Nanobody mutations against a bacterial YCII-related domain-containing protein

Target sequence: MAKFVAIGHYCGDVLEKRAPYRDAHLAGLQAQKEQGILITIGPTKDLTLFVAIYEAASQKVVEALVTGDPYWQNGIWTDYEIKEWIQAIG

Starting nanobody, numbered sequentially along the chain: QVQLQESGGGLVEAGGSLRLSCLGSGLTSSLLIMGWFRQAPGKEREFVASINLIYGTTNYADSVKGRFTISRDNAKNTVYLQMSSLKPEDTAVYYCAGFLVSDDDVWGQGTQVTVSS

Folding the sequences together gives this model.
């Protein structure tokens, strides 16, 4: 198990465009948190970025979670990066 | 440990329909994605369809899009492949596969689908 950061961008007009997908998105995130794989996630206050921290077996697992999300599938998230992460303080 | 078992294969006339089932057993909470692959004699195994078990989002190979539908029951232990408008080219052994949160794959033993012209 290792920790990973995922960072990506929201589309423009995110509040309107995400509305049909938001319930499914949040439910999936809650399931991932209960499984212990998602540590935390949220958007920046200006709604331009999302930031997530995972504890997972590999970057491939994290990528499957990000790309399986309805926000990715429907263009609410427009790009992402995933990096293995060292938690110095926590 | 996760085990997958397919059922529902058989002989069908071209234009017909079949529904494949894949039952997961064991530590099924570790399954992230379930899907179907197929292999015709002398050919490489090819992707058919998948479903994300957290979100229900689906993906299909171009050759089956519009004809096959992947779905799951609410218990999340069983995945179905509804095949319609079957063609002789769909003749293959169909394998259920699972991708685990551990970054491992698990495979069923396969079920034969034969489409006669």
């Amino acid at each position: 198990m290792a920790k990973f950061v995922a960072i990506g961008h929201y589309c423009g007009d995110v509040l309107e465009k995400r509305a049909p997908y938001r319930d499914a998105h949040l439910a999936g995130l809650q399931a991932q948190k209960e499984q212990g794989i998602l540590i935390t996630i949220g958007p920046t206050k200006d709604l331009t970025l999302f930031v997530a921290i995972y504890e997972a077996a590999s970057q491939k697992v994290v990528e499957a979670l990000v790309t399986g999300d309805p926000y990715w599938q429907n263009g609410i998230w427009t790009d992402y990066e995933i990096k293995e992460w060292i938690q110095a303080i926590g | 440990q996760v085990q997958l078992q397919e059922s529902g294969g058989g002989l069908v006339e071209a234009g017909g329909s079949l529904r494949l089932s894949c039952l997961g057993s064991g530590l099924t909470s570790s399954l992230l994605i379930m899907g179907w692959f197929r292999q015709a004699p002398g050919k490489e195994r090819e992707f058919v369809a998948s479903i994300n078990l957290i979100y229900g989002t689906t993906n299909y190979a171009d050759s089956v899009k519009g004809r096959f539908t992947i779905s799951r029951d609410n218990a999340k232990n069983t995945v179905y492949l509804q095949m319609s408008s079957l063609k002789p080219e769909d003749t293959a052994v169909y394998y259920c596969a699972g991708f685990l949160v551990s970054d491992d794959d698990v495979w069923g033993q396969g079920t034969q689908v034969t489409v006669s012209s």

All structures and outcomes here come from computational prediction, not from laboratory measurement.

Round 1. Problem: The parent, meaning the best design so far, receives tryptophan in place of Leu32, lysine for Tyr55 and asparagine for Thr57. Leu32 rests on target Leu65. Tyr55 lies against target Ala24, His25, Gly28 and Gly68 through Pro70, hydrogen-bonding to Gln32 and Asp69. Thr57 meets target Gln73 and hydrogen-bonds to the Gly68 backbone. What happens? Solution: The variant ranks far lower, with no reliable pose. Losing the extensively packed tyrosine ring is a plausible cause, though not isolated.

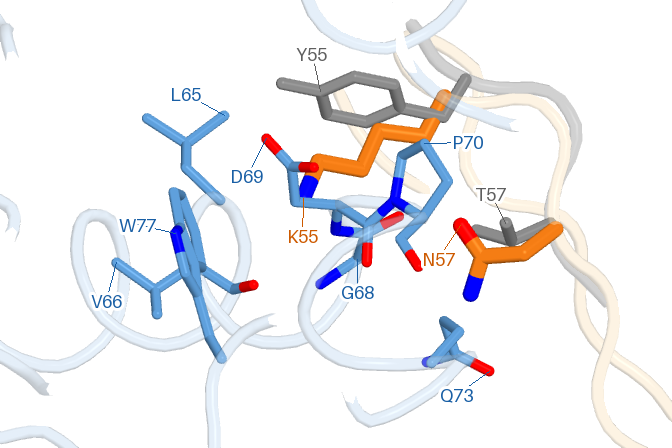
Lysine for Tyr55 and asparagine for Thr57, overlaid on the parent's pose near target Gly68, Asp69 and Gln73, with old side chains gray, new ones orange and target residues blue. Here and below, any dashes link polar atoms that lie close in one sampled model; the description keeps to bonds found in a majority of the models.

Round 2. Problem: Aspartate replaces both Asn52 and Tyr55, and leucine replaces Ile54. Asn52 grazes target Ala64 and Gly68, while Ile54 and Tyr55 both contact target Gly28 and Gln32. How does this CDR2 fare? Solution: It is predicted to be very damaging, leaving the placement uncertain. Aspartate cannot cover the tyrosine's surface and may repel target Asp69.

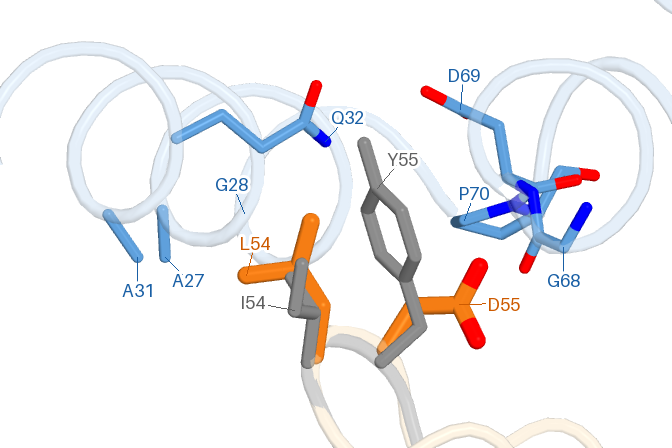
Aspartate for Tyr55 and leucine for Ile54, overlaid on the parent's pose near target Gly28, Gln32 and Asp69.

Round 3. Problem: What follows from glutamate in place of Tyr55, the partner of target Asp69, and tryptophan in place of Phe99, which covers target Val61 and Ala64? Solution: The modelled interaction gets much weaker, and no dependable pose emerges. Charge repulsion at 55 or crowding at 99 could be responsible.

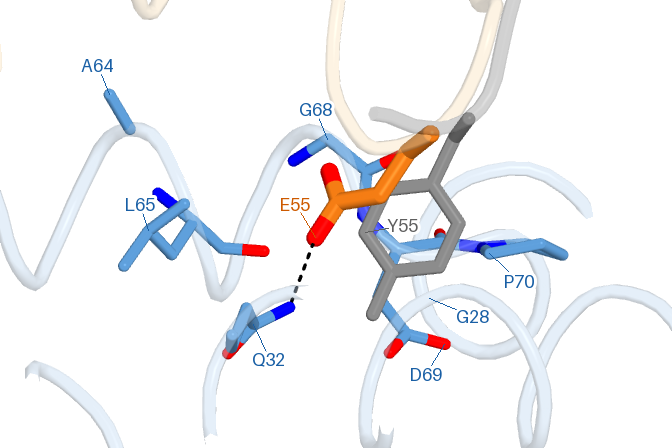
Glutamate for Tyr55, near target Gln32, Asp69 and Pro70.

Round 4. Problem: The only mutation is methionine in place of Asn52, which scarcely reaches target Ala64 and Gly68. Does the ranking move? Solution: It ranks higher and becomes the parent. Met52 settles against target Leu65 and Gly68, although Phe99 leaves Ala64. A long, flexible nonpolar side chain probably fills this helix surface better than a short amide.

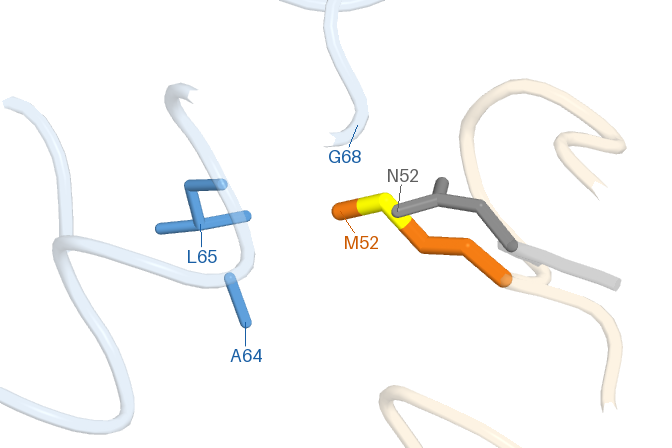
Methionine for Asn52, beside target Ala64, Leu65 and Gly68.

Round 5. Problem: Arginine replaces Ser29, whose backbone hydrogen-bonds to target Gln35, and methionine replaces Phe99, now against target Lys60 and Val61. What is the effect? Solution: The pair is predicted to be tolerated, ranking about level, and the parent stays. Arg29 only brushes Gln35 and Met99 keeps just Lys60. Binder Asp103 gains a salt bridge to Lys60 and contact with Val61, perhaps offsetting the losses.

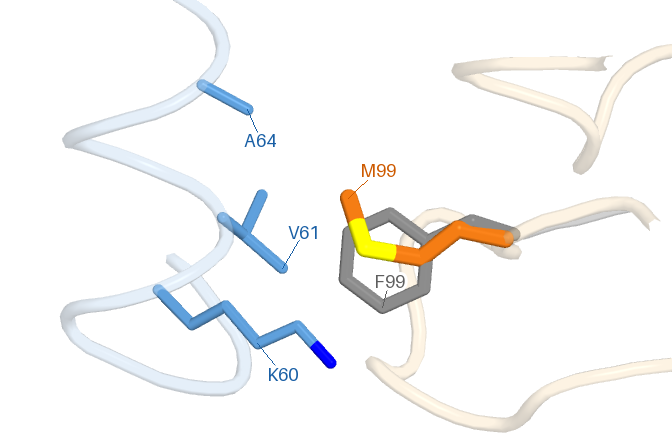
Methionine for Phe99, near target Lys60, Val61 and Ala64.

Round 6. Problem: Leucine replaces Met52, on target Leu65 and Gly68, and asparagine replaces Thr57, on target Gly68 and Gln73. How do they compare? Solution: The variant ranks lower. Leu52 misses Leu65, Asn57 keeps the backbone hydrogen bond but misses Gln73, and binder Asp103 stops packing against target Ser58. Reduced packing is the likely cost.

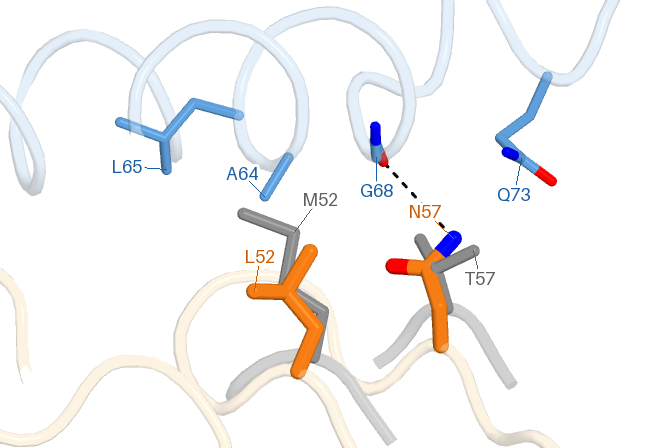
Leucine for Met52 and asparagine for Thr57, near target Leu65, Gly68 and Gln73.

Round 7. Problem: Methionine replaces Leu100, which grazes target Val61, and leucine replaces Asp103, which hydrogen-bonds to target Ser58. What does this do? Solution: The modelled interaction gets far weaker, with no trustworthy pose. A bulky nonpolar group may fit poorly beside polar Ser58 and Lys60, though Met100 could contribute.

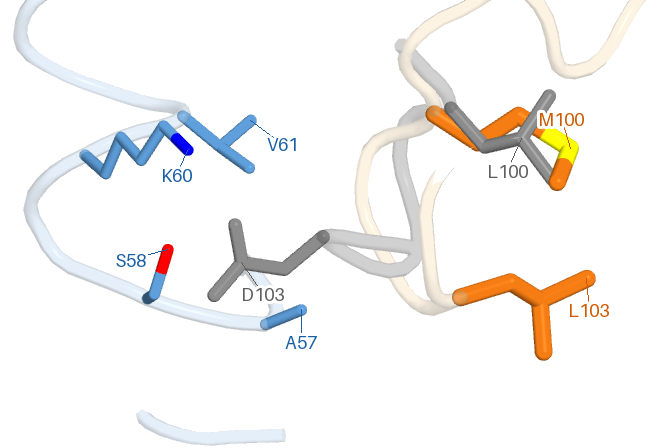
Leucine for Asp103 and methionine for Leu100, overlaid on the parent's pose near target Ser58, Lys60 and Val61.

Round 8. Problem: Valine replaces Ile33, lysine replaces Asn59 and leucine replaces Val101. Ile33 brushes target Ala64, Asn59 has no stable partner, and Val101 rests on target Ile37. Where does the variant rank? Solution: It ranks higher, and all three mutations carry forward. Leu101 stays on Ile37, while Val33 and Lys59 make no lasting contact. Binder Ile54 gains packing on target Gln32, and Met52 loses Gly68. Leucine's longer reach may help, but the contacts do not settle why.

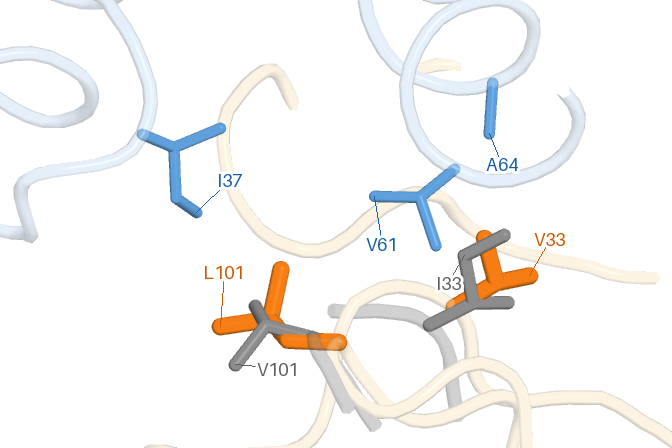
Leucine for Val101 and valine for Ile33, near target Ile37, Val61 and Ala64.

Round 9. Problem: Serine replaces Tyr55, tyrosine replaces Phe99 and proline replaces Asp103. The old residues contact the target around Asp69, Val61 and Ser58, respectively. What results? Solution: The set is predicted to be severely damaging, and the pose is unresolved. Serine retains a hydroxyl without the ring's reach, while proline may distort CDR3.

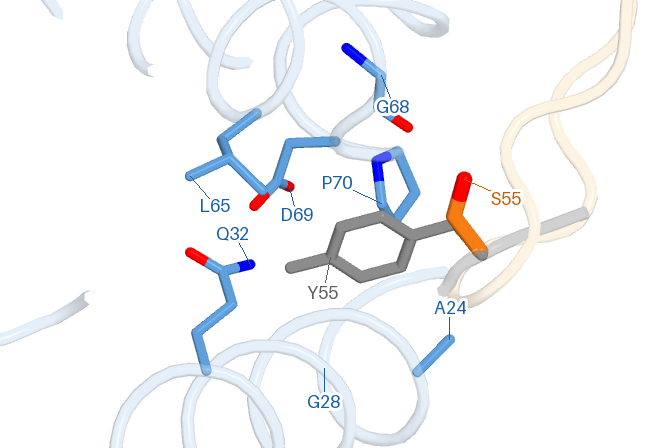
Serine for Tyr55, overlaid on the parent's pose near target Gly28, Gln32 and Asp69.

Round 10. Problem: Tyrosine replaces Ser29, which grazes target Gln35; isoleucine replaces Leu32, on target Leu65; and valine replaces Thr57, hydrogen-bonded to target Gly68. How does the design respond? Solution: It ranks much lower. Val57 keeps Gln73 but lacks the hydroxyl for that bond, Ile32 hardly reaches Leu65, and binder Ile54 leaves target Gln32. These losses apparently outweigh a backbone hydrogen bond from Tyr29 to Gln35 and added packing by binder Met52 and Asp103.

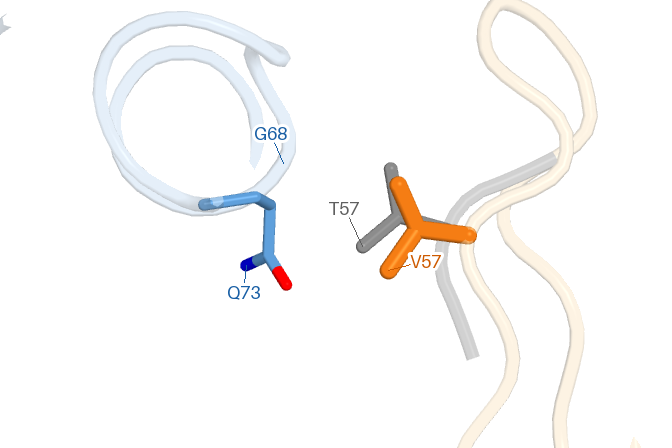
Valine for Thr57, beside target Gly68 and Gln73.

Round 11. Problem: What comes of aspartate in place of Ser29, lightly touching target Gln35, and proline in place of Leu101, on target Ile37? Solution: The ranking falls sharply, and the nanobody cannot be placed with confidence. Proline may bend CDR3 away from Ile37, although the new charge at 29 is also suspect.

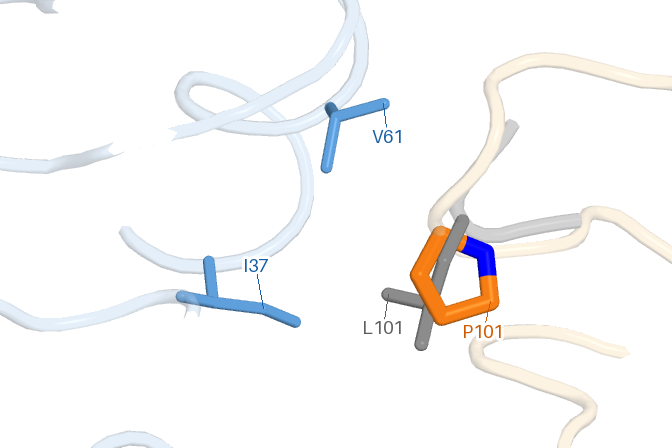
Proline for Leu101, near target Ile37 and Val61.

Round 12. Problem: Tyrosine replaces Phe99, against target Lys60 and Val61, and leucine replaces Asp103, the partner of target Ser58. What is predicted? Solution: A much weaker modelled interaction, without a credible pose. Each mutation has appeared in another poorly ranked variant, but neither alone, so either the added hydroxyl or the nonpolar bulk may be at fault.

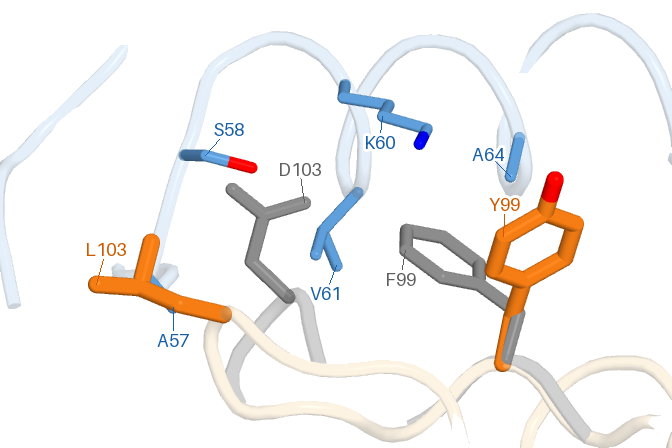
Leucine for Asp103 and tyrosine for Phe99, overlaid on the parent's pose near target Ser58, Lys60 and Val61.

Round 13. Problem: Valine returns in place of Leu101, on target Ile37, and aspartate replaces Ser102, which skims target Ala57. Does it matter? Solution: The variant ranks lower, although the same contacts remain. This fits a preference for a larger residue at 101, but Asp102 could equally be responsible.

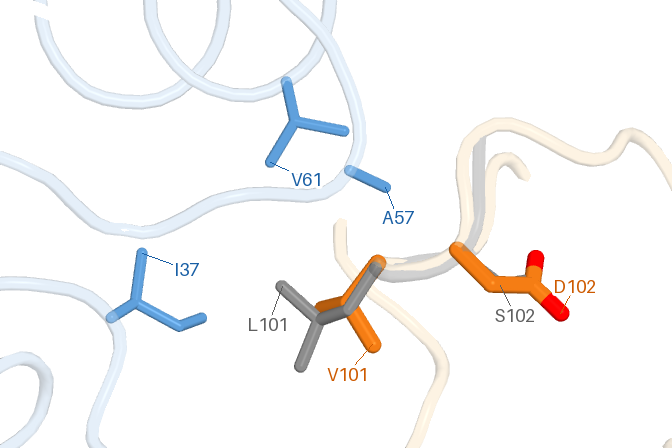
Valine for Leu101 and aspartate for Ser102, near target Ile37 and Ala57.

Round 14. Problem: Lysine replaces Thr57, on target Gly68 and Gln73, and glutamate replaces Leu101, on target Ile37. How do these charges fare? Solution: They are predicted to be highly damaging, and no convincing pose remains. Lysine probably cannot reproduce threonine's short backbone hydrogen bond, and a carboxylate is a poor match for nonpolar Ile37.

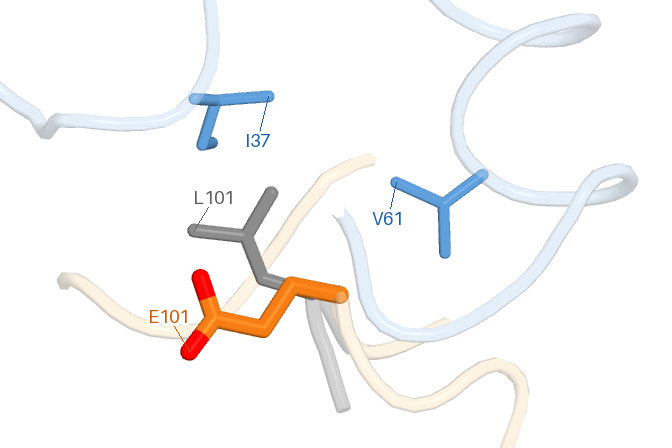
Glutamate for Leu101, overlaid on the parent's pose near target Ile37 and Val61.

Round 15. Problem: Leucine replaces Phe99, against target Lys60 and Val61, and tyrosine replaces Leu101, on target Ile37. What is the outcome? Solution: The pair is predicted to be advantageous and joins the parent. Leu99 keeps Lys60, while Tyr101 covers Ile37 and hydrogen-bonds to target Gln35. Binder Met52 regains target Gly68, Lys59 hydrogen-bonds to target Thr67, and Asp103 forms a salt bridge with Lys60. Tyrosine plausibly suits a nonpolar spot with a polar edge, though the credit is shared.

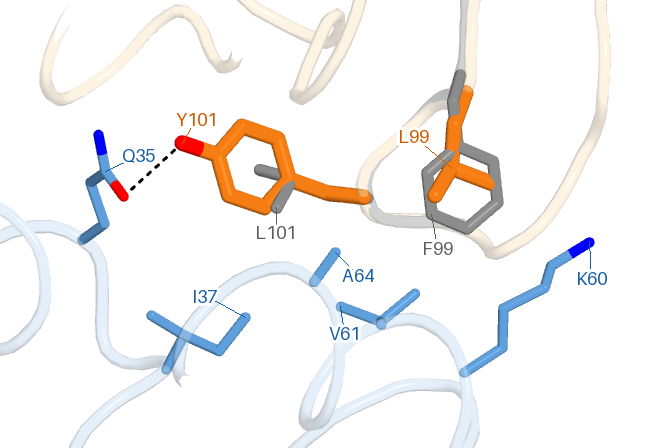
Tyrosine for Leu101 and leucine for Phe99, near target Gln35, Ile37 and Lys60.

Round 16. Problem: Arginine replaces Met34, which has no stable target contact, and glycine replaces Asp103, which hydrogen-bonds to target Ser58, touches Val61 and pairs with Lys60. What happens? Solution: The modelled interaction gets stronger, and both mutations are kept. Arg34 makes no lasting contact and Gly103 only skims the target, so their contacts do not explain the gain. Binder Asp105 now pairs with Lys60, perhaps because glycine lets the loop adjust.

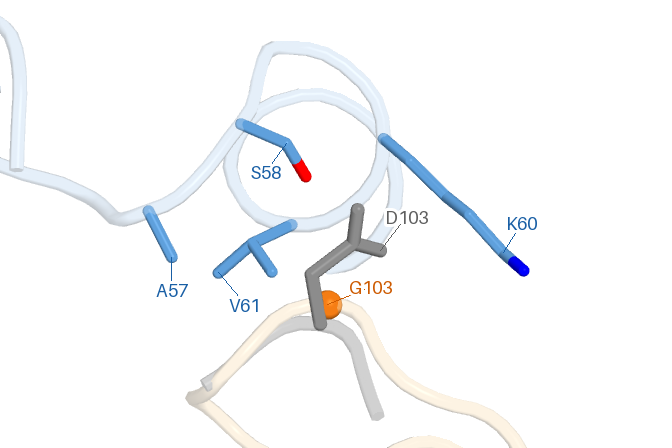
Glycine for Asp103, near target Ala57, Ser58, Lys60 and Val61.

The round 16 design is the best overall, ranking far above the start with a confidently predicted interface. It carries Val33, Arg34, Met52, Lys59, Leu99, Tyr101 and Gly103.

Final sequence: QVQLQESGGGLVEAGGSLRLSCLGSGLTSSLLVRGWFRQAPGKEREFVASIMLIYGTTKYADSVKGRFTISRDNAKNTVYLQMSSLKPEDTAVYYCAGLLYSGDDVWGQGTQVTVSS

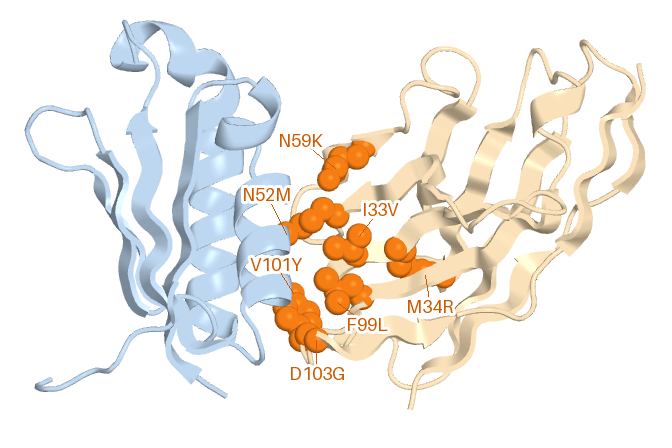
The final complex, with the target pale blue, the nanobody pale orange and side chains that differ from the start as orange spheres.

Against this target, the predictions favor nonpolar packing on the helices, edged with hydrogen bonds. In CDR2, that means Tyr55 across target Gly28 and Gly68 through Pro70, bonded to Gln32 and Asp69; Thr57 offering a hydroxyl to the target's Gly68 backbone; and Ile54 against target Gln32. Binder Leu32 and the long, flexible Met52 cover target Leu65, and only Met52 has a gain shown by a single mutation.

In CDR3, the predictions favor a nonpolar residue such as leucine at 99, tyrosine at 101 to span target Ile37 and Gln35, and an acidic partner for target Lys60, which Asp105 can supply when 103 is glycine. They disfavor charged or small replacements for Tyr55, loss of the Thr57 hydroxyl, proline or glutamate at 101, and leucine or proline at 103, though each warning rests on mutations made in combination.